# Nanobody substitutions at the surface of an Oceanispirochaeta cytoplasmic protein

The target is a cytoplasmic protein from Oceanispirochaeta, or possibly one domain of it: MKKVIIFAFQGEPVCFAHAMLNVLNMDEKGYETGLIIEGSACSLIGALNEPSHPQHKLYSKIISKGLLAGVCRACCHQMGTLEEAEAQGLPLLSDMAGHPPMEPWISKGYEVITL

The starting binder is a nanobody (VHH): QVQLQESGGGLVQPGGSLRLSCAASGRDISDHQISWFRQAPGKEREFVATALSRFGLEFYADSVQGRFTVSRDNAKNTVYLQMNSLKPEDTAVYYCAIYDEDIDESSNLYWGQGTQVTVSS

Co-folded model of the target and the binder:
Amino acid sequence: MKKVIIFAFQGEPVCFAHAMLNVLNMDEKGYETGLIIEGSACSLIGALNEPSHPQHKLYSKIISKGLLAGVCRACCHQMGTLEEAEAQGLPLLSDMAGHPPMEPWISKGYEVITL
Amino acid sequence: QVQLQESGGGLVQPGGSLRLSCAASGRDISDHQISWFRQAPGKEREFVATALSRFGLEFYADSVQGRFTVSRDNAKNTVYLQMNSLKPEDTAVYYCAIYDEDIDESSNLYWGQGTQVTVSS
Repeated sequence: MKKVIIFAFQGEPVCFAHAMLNVLNMDEKGYETGLIIEGSACSLIGALNEPSHPQHKLYSKIISKGLLAGVCRACCHQMGTLEEAEAQGLPLLSDMAGHPPMEPWISKGYEVITL
Repeated sequence: QVQLQESGGGLVQPGGSLRLSCAASGRDISDHQISWFRQAPGKEREFVATALSRFGLEFYADSVQGRFTVSRDNAKNTVYLQMNSLKPEDTAVYYCAIYDEDIDESSNLYWGQGTQVTVSS
């Protein structure tokens, strides 16, 4: 089985939408896959949780299918979205100096793709 | 429609332990993210722990790291929260929650009814 983890660093909404679309597509193709929200993409989580946001349904589908594997705690703090991430119950990861490490995914046989 | 029922709450002395259960019905939750939240009197609901079953990962709030353990029993469609070394500040109503796949206008999370945990000497 193919294993791919996508780290989304870009806070630009179109770039982030492609990260979500690729995770959903790989899941539909039977991959073990997931999304890590990192960097400036952490600024998006408040707006994405609003029902009126154009990408809200994609975001909610990622979460409801259990495909969100982590959100960077340090980057949420820096972006001012930490309280929003906590309120949403998102998996805030901090093992590598406040950031989610890539190494555990590599050791589990995942390809790591950054977008 | 999923139904979540928490149980196992009660009164316990500081330093004591409790195990909470969140039994799900109406949906198989084996691949779903199930989260624990708590709400202390006069405070907003706060995140406690999540089991990410797709990845075999567990995530905890800083305030409970090392003291609480989340686990699940897929045969019973149940998630557990083992709470050790309990402190008075852990006093709260504890809720389990699952994301609602039918994403309407309300919260993205569907909640159970909660179970009271009181840590008092």

Numbering is sequential along each chain and follows no antibody scheme. The site on the target includes a helix carrying Ile63 to Lys65, the loop from Gly66 to Ala69, and a second loop from Gly89 to Leu93. Target Thr33, Gly34 and Trp105 extend this surface, while Asp27 and Arg73 supply charges.

All structures and outcomes here are computational predictions, untested by experiment. Each variant is built on and compared with the best design so far, called the baseline.

## 1. His32→Leu and Tyr99→Trp

Binder His32, in CDR1, only grazes target Ser64. Tyr99, in CDR3, lies against target Ile63 and Ser64 and hydrogen-bonds to the Gln88 backbone. Once both substitutions are made, the binder is predicted to grip more tightly than the starting design, and the variant becomes the baseline.

Binder Leu32 remains marginal, while Trp99 covers target Ile63, Ser64 and Gln88. Binder Thr50 gains a hydrogen bond to the target's Gly89 backbone. The larger ring plausibly buries more surface, although neither substitution is tested alone.

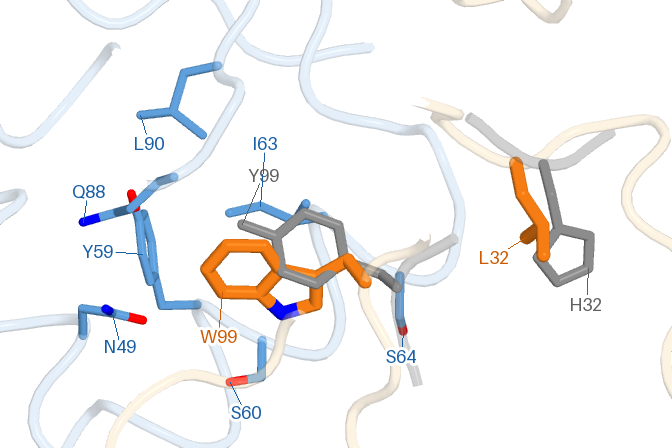
Tyr99→Trp and His32→Leu, with old side chains in gray, new ones in orange and target residues, including Ile63, Ser64 and Gln88, in blue. In every panel, a dashed line is a polar contact in that particular model; some don't hold up in repeat predictions, and the text doesn't count them.

## 2. Gln33→Phe and Ser106→Asn

In CDR1, Gln33 hydrogen-bonds to the backbone of target Gly89, and in CDR3, Ser106 brushes target Asn49 and Pro51. The pair seems to hurt predicted binding and is dropped.

Binder Phe33 rests on target Ile63 and Pro91, and binder Asn106 finds no lasting partner. The nanobody shifts, and its residues 33, 47 and 50 lose their contacts with target Gly89. The added nonpolar contact apparently fails to repay the lost hydrogen bonds.

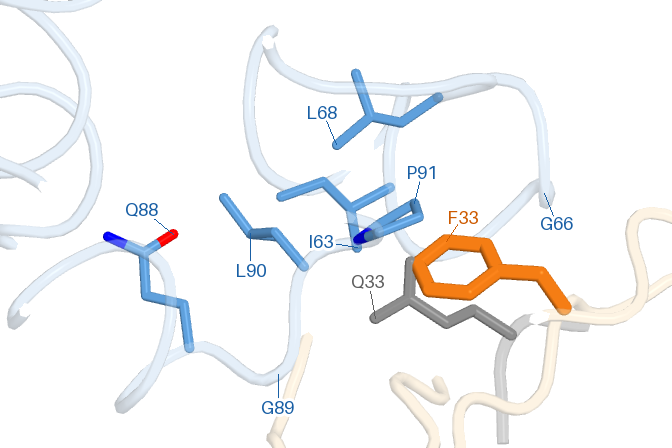
Gln33→Phe beside target Ile63, Gly89 and Pro91.

## 3. Asp102→Glu

Binder Asp102, in CDR3, has no persistent contact with the target. With glutamate there, computed affinity roughly matches the baseline, so aspartate stays. Glu102 is equally unengaged, and a longer side chain with the same charge probably changes little that the target encounters.

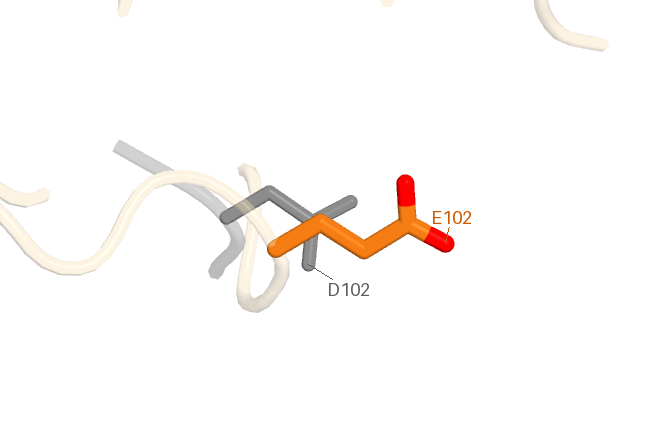
Asp102→Glu, with no target residue near enough to draw.

## 4. Leu57→Ser and Ser106→Pro

Leu57, in CDR2, now only skims target Ala69 and Trp105, as binder Ser106 does target Asn49 and Pro51. Against the baseline, this variant likely wins on predicted binding by a wide margin, and both substitutions are carried forward.

Binder Ser57 makes no stable contact, and Pro106 lightly meets target Asn49, Pro51 and His56. These contacts do not explain the gain. Proline may stiffen CDR3, or serine may suit an exposed position better than leucine.

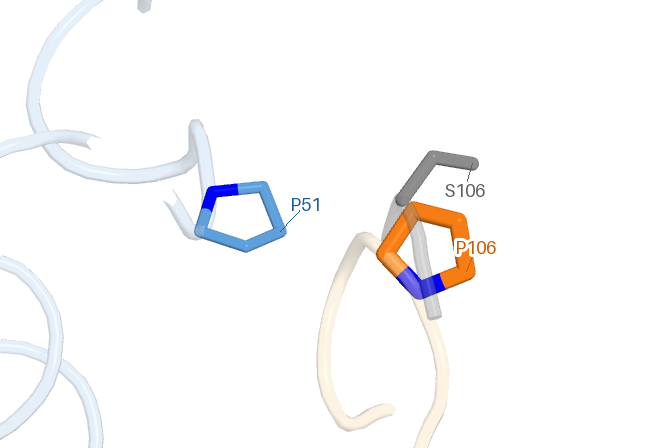
Ser106→Pro beside target Pro51.

## 5. Thr50→Arg and Leu52→Lys

Within CDR2, Thr50 hydrogen-bonds to the backbone of target Gly89, and binder Leu52 sits against target Ala69 and Pro91. The prediction for the pair: a far worse binder, which is not kept.

The variant cannot be placed reliably on the target, so its contacts are unknown. Two long, positive side chains probably fit poorly where a small polar group and a hydrophobic one meet uncharged loops.

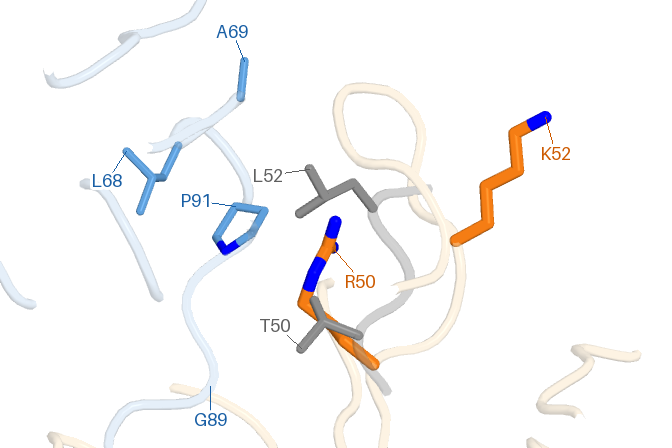
Thr50→Arg and Leu52→Lys with target Leu68, Ala69, Gly89 and Pro91.

## 6. Leu109→Phe

Leu109, in CDR3, leans on target Gln88. Once it becomes phenylalanine, the binder is expected to hold the target more loosely than the baseline does, so leucine is retained.

The ring still meets target Gln88, and binder Ser107 gains a hydrogen bond to target Asn49. However, binder Arg27 loses its bond to target Ser64, and binder Ser35 and Phe37 lose target Gly89. Accommodating the bulkier residue may disturb the fit elsewhere.

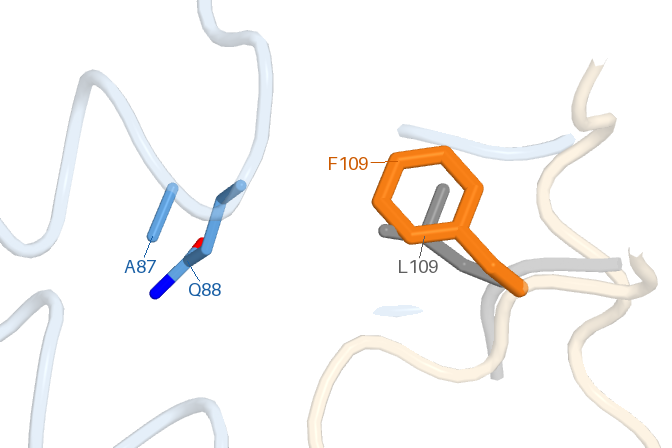
Leu109→Phe beside target Ala87 and Gln88.

## 7. Leu32→Val and Phe59→Tyr

In the baseline, binder Leu32 contacts target Lys65, while Phe59 of CDR2 covers target Pro91 and Leu92. Together the substitutions seem to weaken modelled binding, and neither is adopted.

Binder Tyr59 keeps the same partners, but Val32 leaves target Lys65 and only just reaches Ser64. The cost could come from valine's shorter reach or from placing a hydroxyl near a nonpolar patch.

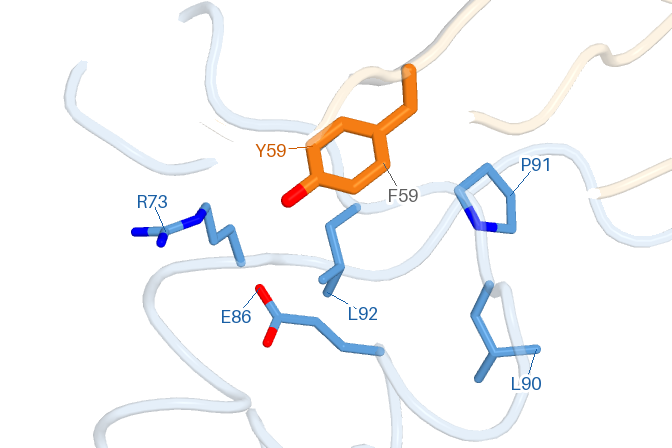
Phe59→Tyr with target Arg73, Pro91 and Leu92.

## 8. Arg54→Met and Phe59→Trp

Arg54, in CDR2, forms a salt bridge with target Asp27, hydrogen-bonds to the Lys65 and Gly66 backbones, and lies along Leu67. Binder Phe59 covers target Pro91 and Leu92. The variant's predicted affinity falls far below the baseline, which stands.

Binder Met54 retains only target Leu67. Binder Trp59 adds a backbone hydrogen bond at target Leu92 but leaves Pro91, and binder Trp99 trades its bond to target Gln88 for contact with target Tyr59. Losing arginine's polar interactions is a likely contributor.

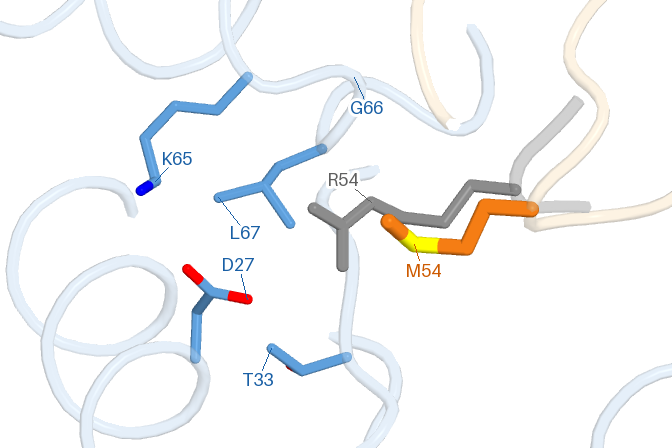
Arg54→Met with target Asp27, Lys65, Gly66 and Leu67.

## 9. Trp99→Tyr and Ser107→Gln

Binder Trp99 spans target Ser60, Ile63, Ser64 and Gln88, bonding to the Gln88 backbone. Ser107, also in CDR3, grazes target Asn49. Against the baseline, the pair likely loses heavily on computed binding and is set aside.

Binder Tyr99 reaches only target Ile63 and Ser64, and binder Gln107 has no regular partner. Arg27, Leu32 and Gln33 of CDR1 also lose contacts. Together with variant 1, this suggests that the broad indole helps seat the binder, though both comparisons include a second substitution.

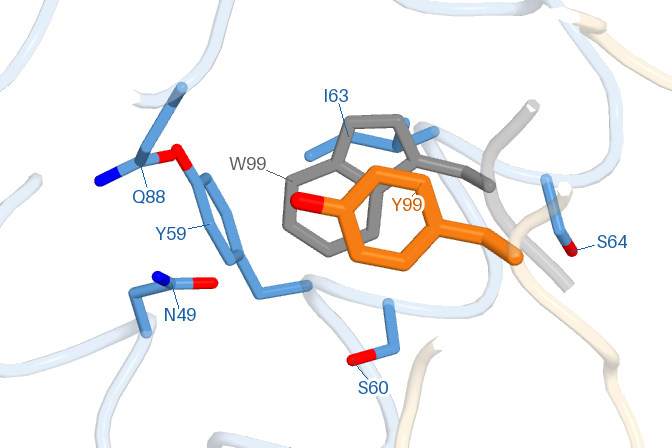
Trp99→Tyr with target Ser60, Ile63, Ser64 and Gln88.

## 10. Phe55→Leu and Ser107→Gly

Phe55, in CDR2, nestles among target Thr33, Gly34, Leu67, Ala69 and Trp105, whereas binder Ser107 hardly meets target Asn49. The modelled result: a much weaker binder, leaving the baseline unchanged.

Binder Leu55 keeps only target Ala69, and binder Gly107 stays peripheral. CDR1 loses hydrogen bonds to target Ser64 and Gly89, and binder Arg54 approaches the similarly charged target Lys65. Leucine probably cannot fill the space that the flat ring occupies, and glycine may also loosen CDR3.

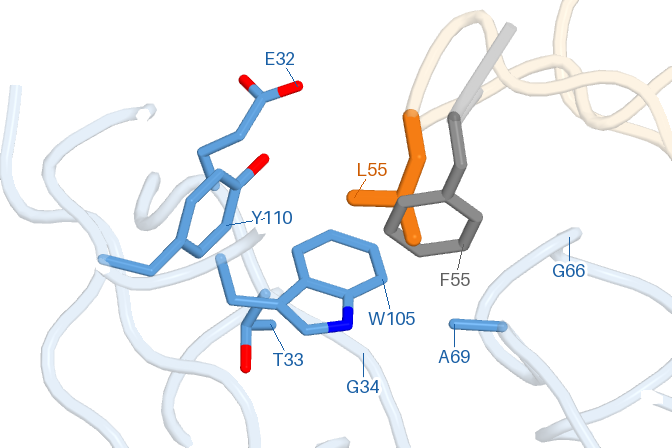
Phe55→Leu with target Thr33, Gly34, Ala69 and Trp105.

## 11. Arg54→Met

Binder Arg54, which engages target Asp27 and Lys65 to Leu67, is here replaced alone. With this substitution made, the predicted grip is looser than the baseline's, and arginine stays.

Methionine again touches only target Leu67, having neither the charge nor the donor groups for arginine's other interactions. This supports a role for that polar network. The loss is smaller than in variant 8, suggesting that Phe59→Trp adds a penalty there.

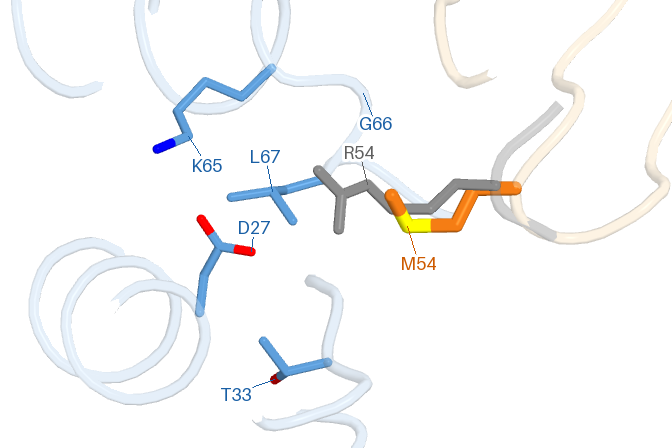
Arg54→Met beside target Asp27, Thr33 and Lys65 to Leu67.

## 12. Phe55→Pro and Leu109→Phe

Binder Phe55 occupies the patch around target Leu67, Ala69 and Trp105, and binder Leu109 adjoins target Gln88. The two substitutions appear to damage predicted binding severely and are discarded.

No dependable arrangement of the complex emerges. Leu109→Phe is already unfavorable alone, and proline probably compounds this by removing the aromatic ring and constraining the CDR2 backbone.

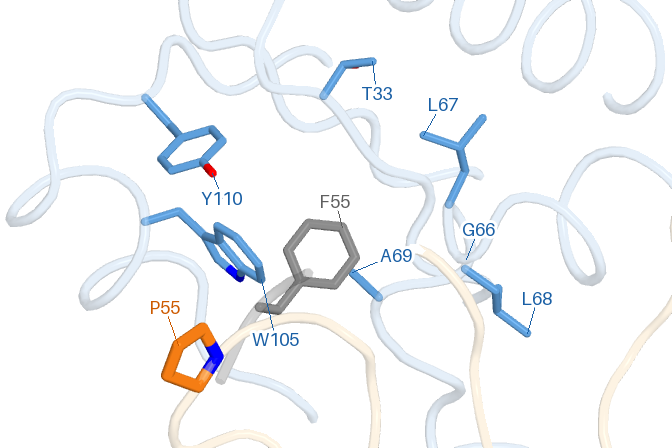
Phe55→Pro, laid onto the earlier design's pose, with target Leu67, Ala69 and Trp105.

## 13. Leu52→Phe and Arg54→Gln

Binder Leu52 contacts target Ala69 and Pro91, while binder Arg54 pairs with target Asp27 and the Lys65 and Gly66 backbones. Expected affinity drops sharply relative to the baseline, and the variant is not retained.

Its position on the target is too uncertain to assign contacts. Neutral glutamine cannot form the salt bridge, and phenylalanine may crowd the space between the target's loops, but their effects cannot be separated.

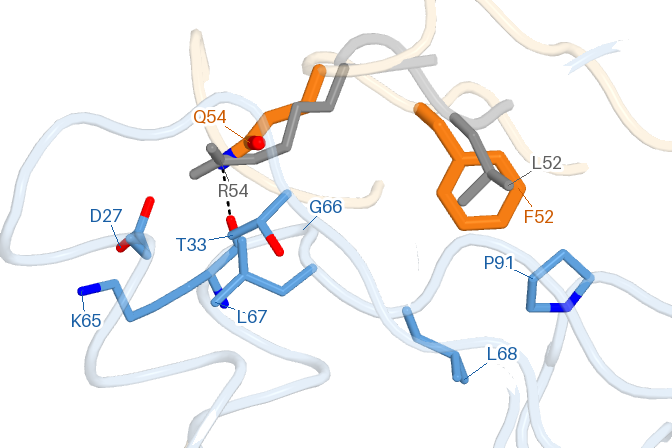
Arg54→Gln and Leu52→Phe with target Asp27, Lys65, Gly66 and Pro91.

## 14. Phe55→Leu and Leu109→Met

The ring of binder Phe55 lies between the target's Thr33 strand, Leu67 loop and Trp105, and binder Leu109 rests on target Gln88. Against the baseline, this pair is predicted to lose badly on binding, so both residues remain as they were.

The docking is again unreliable. Both variants containing Phe55→Leu fare very poorly with different companions, which points to the missing ring without isolating it.

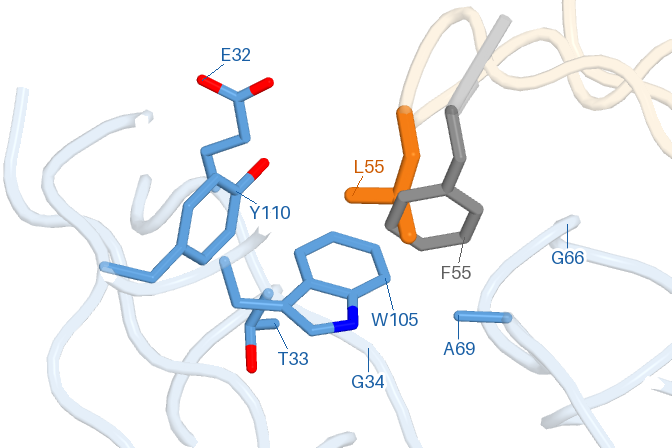
Phe55→Leu near target Thr33, Gly34, Ala69 and Trp105.

## 15. Ser53→Gly

Ser53 lies in CDR2 between Leu52 and Arg54 and makes no sustained target contact. The computed outcome for Ser53→Gly: a better binder, which becomes the baseline.

Gly53 does not engage the target either, so direct contacts offer no explanation. Glycine tolerates backbone angles that are costly for serine and may let its CDR2 neighbors settle with less strain.

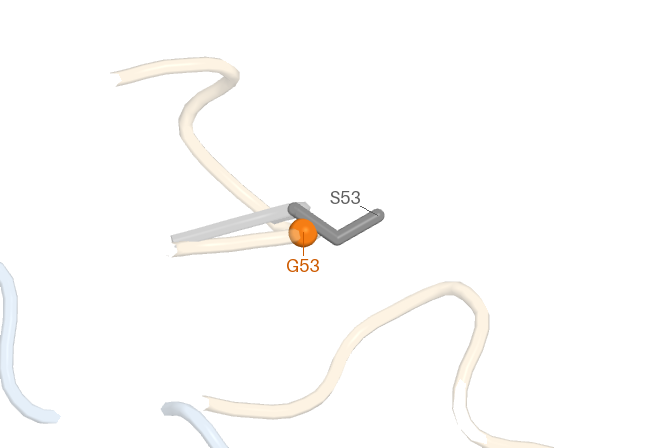
Ser53→Gly, with no target residue close enough to show.

## 16. Gln33→Phe and Phe55→Trp

Binder Gln33 bonds to the backbone of target Gly89, and binder Phe55 contacts target Thr33, Gly34, Leu67, Ala69 and Trp105. Once both are replaced, the modelled grip is far looser than the baseline's, and the pair is rejected.

Binder Phe33 exchanges the hydrogen bond for contact with target Ile63. Binder Trp55 loses target Thr33 but adds target Leu68 and a hydrogen bond to target Tyr110. As in variant 2, losing the Gly89 bond may be costly, and tryptophan's bulk could also contribute.

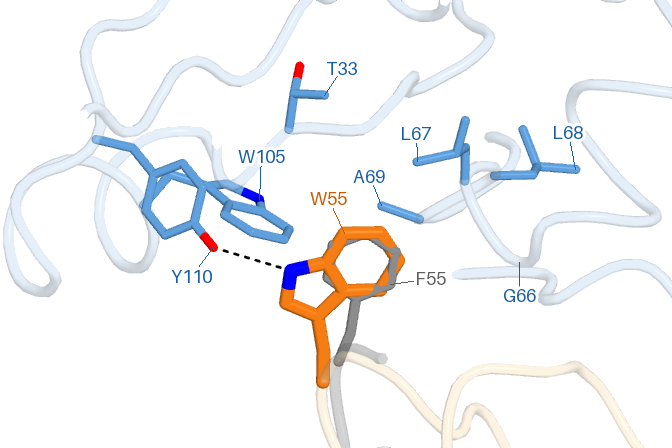
Phe55→Trp with target Leu67, Leu68, Ala69, Trp105 and Tyr110.

## 17. Leu32→Arg and Thr50→Ala

Binder Leu32 lies against target Lys65, and binder Thr50 hydrogen-bonds to the target's Gly89 backbone. These substitutions seem to impair predicted binding and are not carried forward.

Binder Arg32 bonds to the backbone of target Ser64, but binder Arg27 loses its own bond there. Binder Ala50 lacks a hydroxyl and, along with Ser35, no longer bonds to target Gly89. The thinner hydrogen-bond network is a plausible cause.

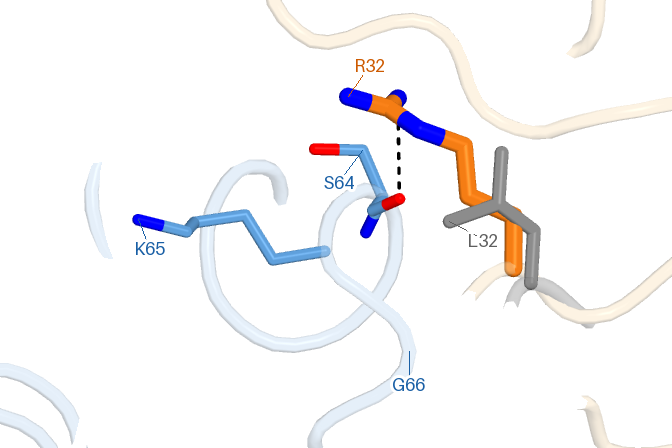
Leu32→Arg beside target Ser64, Lys65 and Gly66.

## The final design and what the target favors

The best design carries His32→Leu, Ser53→Gly, Leu57→Ser, Tyr99→Trp and Ser106→Pro. It has a confidently modelled interface and is predicted to bind far better than the starting nanobody.

Its sequence is: QVQLQESGGGLVQPGGSLRLSCAASGRDISDLQISWFRQAPGKEREFVATALGRFGSEFYADSVQGRFTVSRDNAKNTVYLQMNSLKPEDTAVYYCAIWDEDIDEPSNLYWGQGTQVTVSS

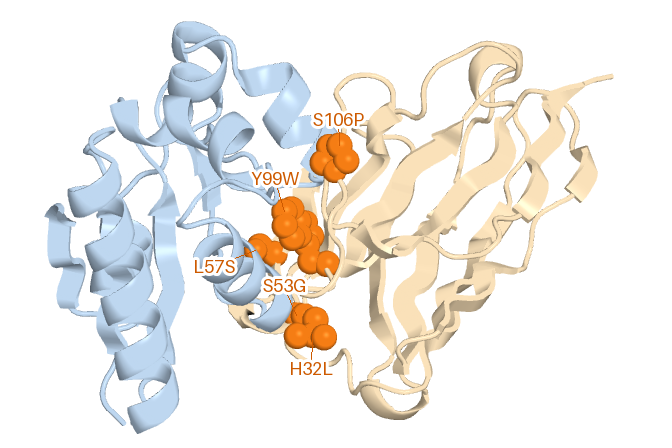
The final complex, with the target in pale blue, the binder in pale orange and side chains that differ from the start as orange spheres.

The predictions favor two aromatic anchors on the binder: tryptophan at 99, across target Ile63, Ser64 and Gln88, and phenylalanine at 55, against target Leu67, Ala69 and Trp105. They also favor arginine at binder position 54, facing target Asp27 and nearby backbone groups. The binder's polar Gln33, Ser35 and Thr50 hold the target's Gly89 backbone, while hydrophobic binder Leu52 and Phe59 cover the region around target Pro91. At binder position 109, leucine is preferred to phenylalanine.

Some predicted gains arise at binder positions with little direct contact, namely Gly53 and the combination of Ser57 with Pro106, perhaps through loop shape. The predictions argue against removing the binder's charge at 54. With less certainty, because the substitutions come in pairs, they also disfavor smaller side chains at 55 or 99, nonpolar residues at 33 or 50, positive charges at 50 and 52, and larger rings at 55 or 59.